Side-chain replacements in a minibinder against a TonB-dependent receptor

The target is a TonB-dependent receptor from Thermococcus sp.

Target sequence: MGHSIHYKTNIVRWSGFRELVKRVAYGIGYEVEVEKNYLVLNPGHPLVEPLIIEKKGMGFAKTNLIEPHHSIYLLVLHSVAFFGSVELWED

Starting binder sequence: QKKLDNLSAEERREILKSIKRKMSDAKRDLARRMREAIENGDDLGKVRKELFDELVDLVISIIKLKMA

Backbone model:
Amino acid sequence: MGHSIHYKTNIVRWSGFRELVKRVAYGIGYEVEVEKNYLVLNPGHPLVEPLIIEKKGMGFAKTNLIEPHHSIYLLVLHSVAFFGSVELWED
Amino acid sequence: QKKLDNLSAEERREILKSIKRKMSDAKRDLARRMREAIENGDDLGKVRKELFDELVDLVISIIKLKMA
């Protein structure tokens, strides 16, 4: 049975958040794709879905509790609070 | 070094709690330093860049210290 992180974001300082995610991804070896209204963070693990964060929206990513990717996703999502608002929950 | 894939539910909760505490403390500290910079008439562009760089470094350090 899988495990997912769910999130709702409203990232007012979007350009700052995108830059933070790019620098973190570079520092830890994750792939990152940055678009106008969303970004994609991808650890490259077959059992961990890419993290897709919209500037404003809701999403989820199945991590199956696989570390370190699960904890990294939580940390990145918690960092949204410096740039806007975020709600997180897991199931 | 401790294997992350063998963590108990309790250990996972403690890691999350530590992450939340560190991020909350950082947010309070960065907000305070920004307010002080405004009151002191400091170069806000320089201060914002410094605080942003510190936030990036904090996030990366948490990952490498607790998850490597």

Every structure and effect reported here is a computational prediction, not a measurement.

Trial 1 changes the binder's K to N at position 2, in the N-terminal loop, and K to L at position 66, in helix 2. Neither lysine has a stable contact with the target. With these replacements, interaction is predicted to be favoured over the start, and the variant becomes the working design. N2 grazes target E67 and P68, L66 rests against target S71, and binder M67 trades target S71 for I28. Leucine plausibly extends the nonpolar face of helix 2, although the effects of the two replacements are not separated here.

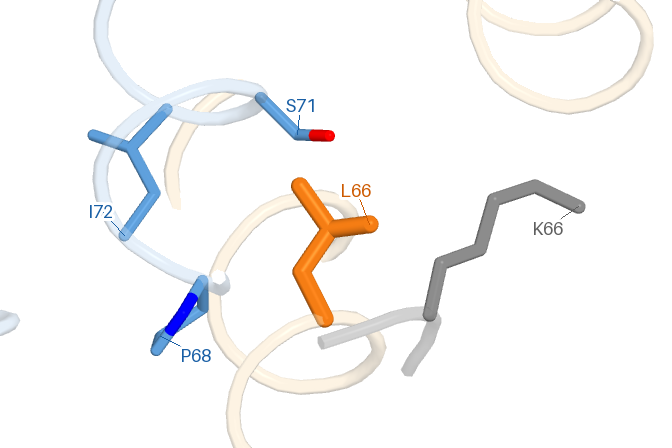
K to L at position 66 with target P68, S71 and I72, showing the old side chain in gray, the new one in orange and target residues in blue. In every panel, a dashed line is a polar contact in that particular model; some don't hold up in repeat predictions, and the text doesn't count them.

Trial 2 changes D to W at position 53 and V to I at position 56, both in helix 2. D53 forms a salt bridge with target R23, and V56 lies against target L20 and R23. The variant is predicted to bind far less strongly than the working design and is dropped. It cannot be placed reliably on the target, so its contacts are unknown. Loss of the charge pair, crowding by the larger side chains, or both may be responsible.

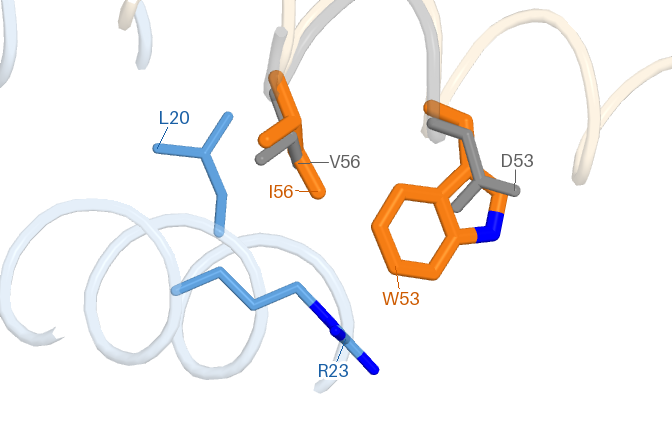
D to W at position 53 and V to I at position 56, with target L20 and R23.

Trial 3 changes L to W at position 16 and I to Y at position 19, both in helix 1. L16 only brushes target L74, H78 and E90, while I19 contacts target L75. The modelled complex suggests that the pair loosens binding, so the working design stands. W16 now meets target L74, L75 and H78, and Y19 lies against target L75 and H78 while hydrogen bonding to the backbone of L75 and S79. However, binder L4, K20 and M23 lose contact with target E67, H78 and L75, respectively. The bulky rings may make their own contacts at the expense of the overall fit.

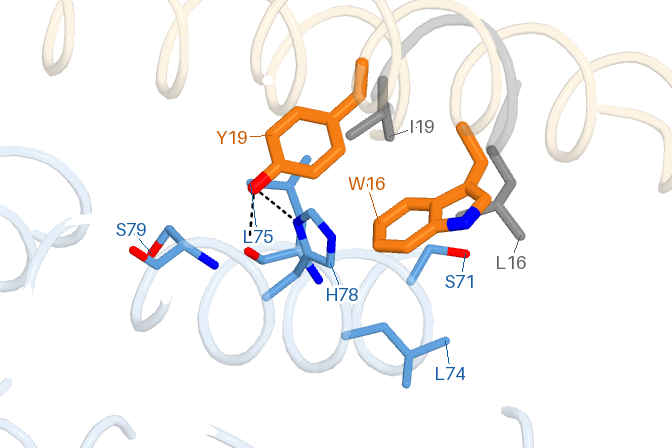
L to W at position 16 and I to Y at position 19, with the old binder overlaid on the new pose beside target S71, L74, L75, H78 and S79.

Trial 4 changes I to E at position 60, in helix 2, where isoleucine touches target V24. Interaction is expected to be essentially unaffected, and the replacement is not kept. E60 makes only marginal contact with target R23. The position probably lies at the rim of the interface, where a charged group can remain in water.

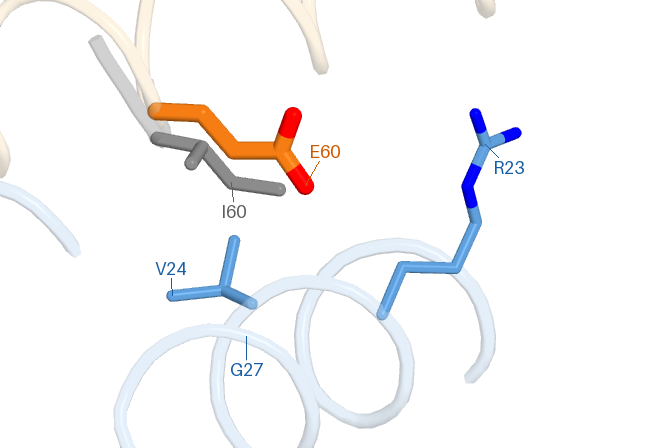
I to E at position 60, with target R23, V24 and G27.

Trial 5 changes R to K at position 12 and K to N at position 20, in helix 1. R12 forms a salt bridge with target E67 and a hydrogen bond to the backbone of target L65, while K20 lies along target H78. In the prediction, the variant seems to bind less strongly than the working design, and it is set aside. K12 finds no lasting partner, N20 scarcely reaches target H78, and binder I19 loses target L75. Both new side chains are shorter and may hold helix 1 less closely, but neither can be blamed alone.

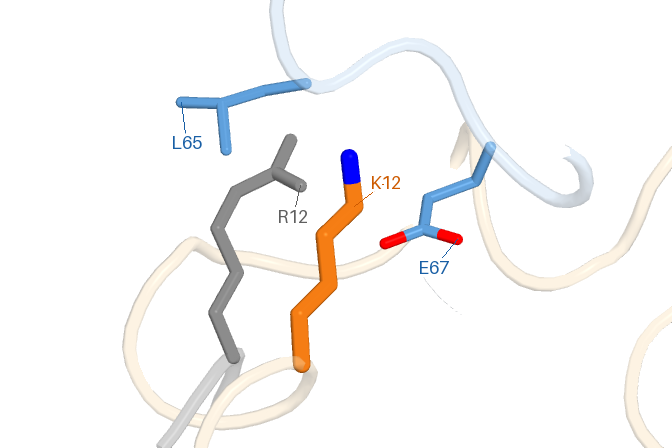
R to K at position 12, with target L65 and E67.

Trial 6 changes L to A at position 16, the helix 1 site in faint contact with target L74, H78 and E90. The modelled complex suggests that this greatly tightens binding, and A16 enters the working design. Alanine itself only skims target L74 and E90. Elsewhere, binder I19 gains contact with target S71 and binder K27 settles against target A81, while binder M67 loses target I28 and I72. The benefit is probably indirect, with a small side chain that suits a helix letting its neighbours sit better against the target.

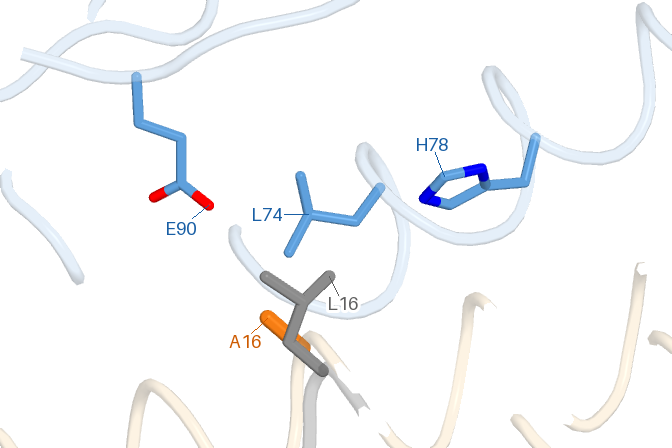
L to A at position 16, with target L74, H78 and E90.

Trial 7 changes I to Q at position 19, in helix 1, where isoleucine now sits against target S71 and L75. Under this replacement, interaction is predicted to be strongly disfavoured, and I19 stays. Q19 hydrogen bonds to the backbone of target S71 but no longer covers target L75. An amide must shed water to enter an interface, and the new bond apparently does not repay that cost and the lost hydrophobic contact.

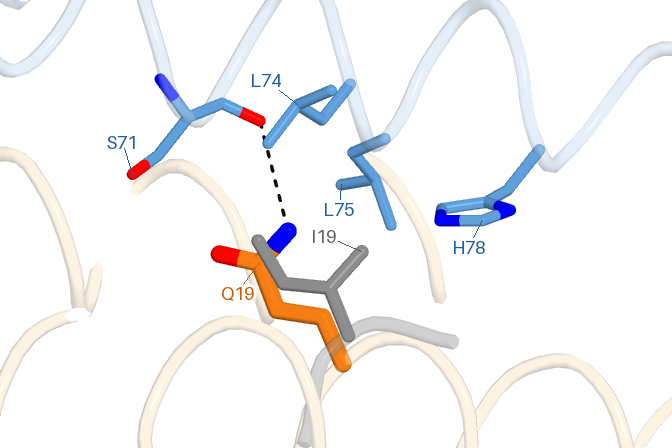
I to Q at position 19, with target S71, L74, L75 and H78.

Trial 8 changes A to Y at position 26, in helix 1, and L to H at position 55, in helix 2. Both original residues touch target F82, and L55 also meets target L20 and F83. The variant is computed to bind about as strongly as the working design and is not adopted. Y26 and H55 keep the same partners, binder D5 gains a hydrogen bond to the backbone of target E67, and binder M23 loses target S79. The target's phenylalanines seem to accept rings as neighbours, though opposing effects could be cancelling.

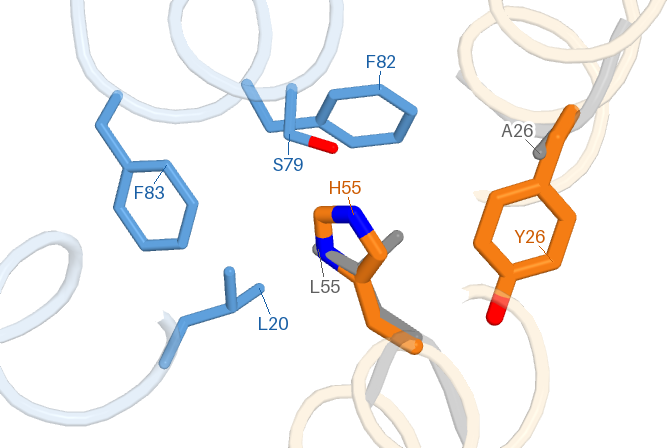
A to Y at position 26 and L to H at position 55, with target L20, S79, F82 and F83.

Trial 9 changes M to L at position 23, in helix 1, and F to A at position 52, in helix 2. M23 spans target L75, H78, S79 and F82, and F52 covers target E19, L20, R23 and F83. The modelled complex points to much looser binding, and both replacements are discarded. L23 keeps the old partners except target S79, whereas A52 has no consistent contact. Binder N2 and K27 also slip from target P68 and A81, respectively. Removing the broad aromatic surface is a likely cause, but the shorter, branched leucine may contribute.

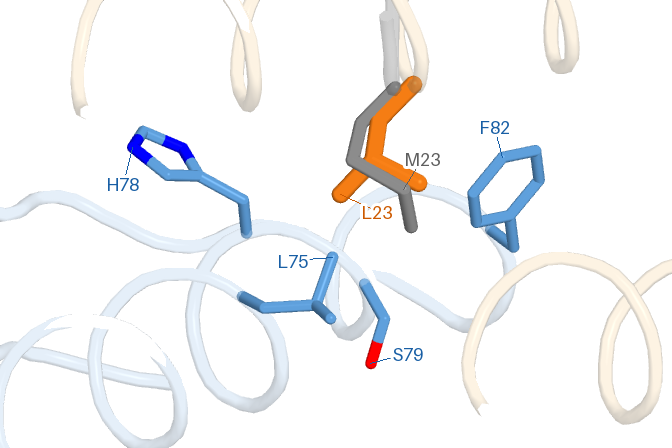
M to L at position 23, with target L75, H78, S79 and F82.

Trial 10 changes R to V at position 12, in helix 1, and K to Y at position 64, in helix 2. R12 bonds to target L65 and E67, while K64 hardly reaches target G27. Interaction is expected to be largely unaffected, and the working design remains as it is. V12 only brushes target L65, E67 and H70, and Y64 hydrogen bonds to the backbone of target G27. Binder L4 takes over from N2 at target P68, and binder K27 loses its hydrogen bond to target A81. Either the arginine's bonds are dispensable or the tyrosine offsets their loss.

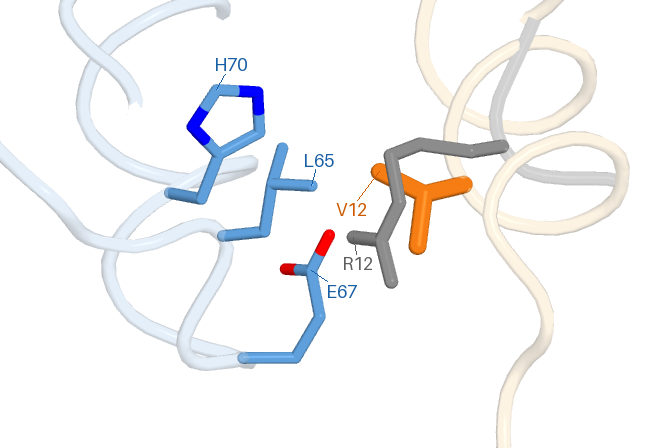
R to V at position 12, with target L65, E67 and H70.

Trial 11 changes I to A at position 63, in helix 2, where isoleucine contacts target I28, I72 and L75. As modelled, the variant appears to bind more strongly than the working design, and A63 is carried forward. Alanine still touches target I28 and I72, binder L66 gains target I72, and binder M67 regains target I28 and I72. Trimming the branched side chain probably lets the end of helix 2 fit more closely into this hydrophobic patch.

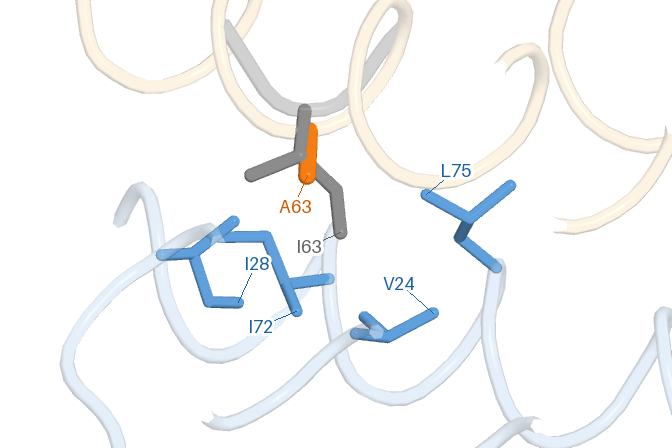
I to A at position 63, with target V24, I28, I72 and L75.

Trial 12 changes M to Q at position 23, the helix 1 site facing target L75, H78, S79 and F82. The modelled complex suggests that this greatly loosens binding, so M23 is retained. Q23 reaches all the same residues and adds a hydrogen bond to the backbone of target L75, while binder K27 loses target A81. Because the two side chains are similar in length, the likely penalty is burial of a polar amide between the target's leucine and phenylalanine.

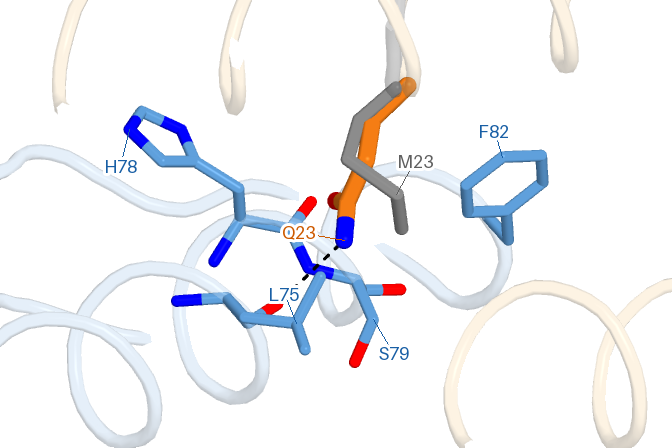
M to Q at position 23, with target L75, H78, S79 and F82.

Trial 13 changes K to R at position 27, in helix 1, where lysine leans on target A81 and F82. Under this replacement, interaction is predicted to be about the same, and K27 stays. R27 has the same partners, presumably because either residue can lay its aliphatic stem on the target and leave its charge exposed.

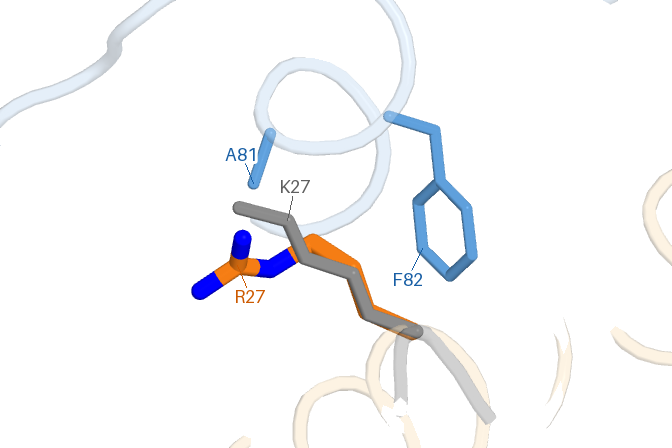
K to R at position 27, with target A81 and F82.

Trial 14 changes N to F at position 2, in the loop, where asparagine now rests against target E67 and P68. The variant is predicted to bind about as strongly as the working design and is not kept. F2 makes no persistent contact, which implies that the asparagine's contacts add little.

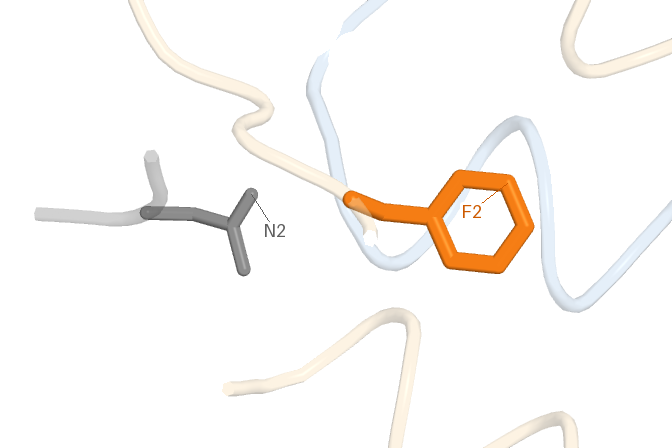
N to F at position 2, with the old binder overlaid on the new pose and no target residue near enough to draw.

Trial 15 changes N to Y at position 2, again replacing the loop residue beside target E67 and P68. The modelled complex suggests no appreciable change in binding, and N2 remains. Y2 does not settle on the target, and binder L4 loses target E67, consistent with a loop that contributes only weakly.

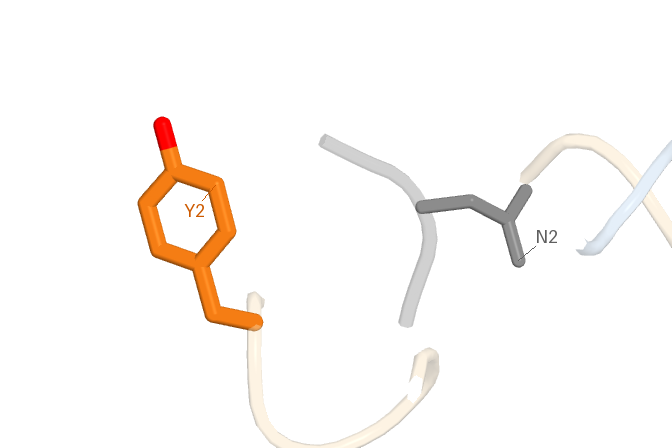
N to Y at position 2, with the old binder overlaid on the new pose and no target residue near enough to draw.

Trial 16 changes N to S at position 2, in the loop, and V to L at position 59, in helix 2. N2 touches target E67 and P68, and V59 touches target V24 and L75. Interaction is expected to be essentially unaffected, and neither replacement is adopted. S2 has no stable partner, while L59 keeps the valine's contacts and adds target L20. Binder M23 loses target F82 and binder L66 loses target I72, so the larger side chain may simply redistribute contact.

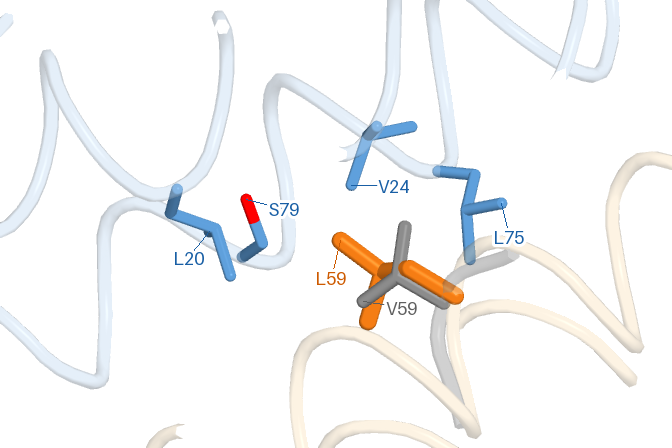
V to L at position 59, with target L20, V24, L75 and S79.

The best design overall is that of trial 11, which carries K to N at position 2, L to A at position 16, I to A at position 63 and K to L at position 66. Its interface is modelled with confidence, and its predicted binding is far better than that of the start.

Final binder sequence: QNKLDNLSAEERREIAKSIKRKMSDAKRDLARRMREAIENGDDLGKVRKELFDELVDLVISIAKLLMA

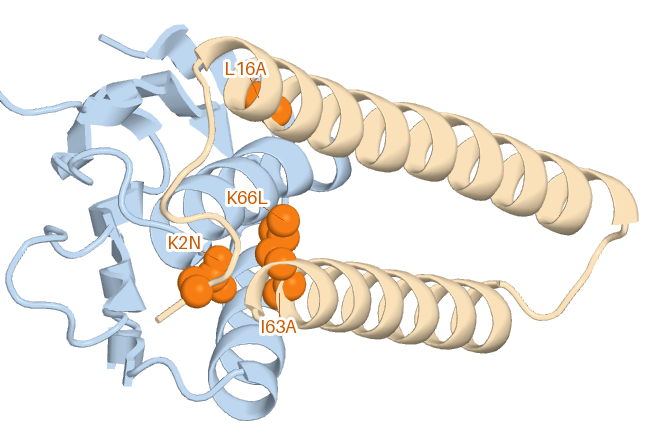
The whole final complex, with the target in pale blue, the binder in pale orange and side chains that differ from the start as orange spheres.

Against this target, the predictions favour two helices presenting a close-fitting, mostly nonpolar face. The clearest needs are hydrophobic side chains at binder positions 19 and 23, over the target surface around L75 and F82, and small ones at positions 16 and 63, where alanine outperforms a larger residue. Paired replacements give less direct support for an aromatic residue at 52 against target L20 and F83, aspartate at 53 and valine at 56 beside target R23, and leucine at 66 near target S71 and I72. Binder positions 2, 27 and 60 tolerate the changes tried, as do 26, 55, 59 and 64 within pairs, while the evidence on R12 is mixed. The changes to avoid are glutamine at 19 or 23, large rings at 16 and 19 together, added bulk at 53 and 56 with loss of the salt bridge, and shortening 23 with 52 or 12 with 20. At the centre of this interface, the predictions favour snug hydrophobic fit over added hydrogen bonds.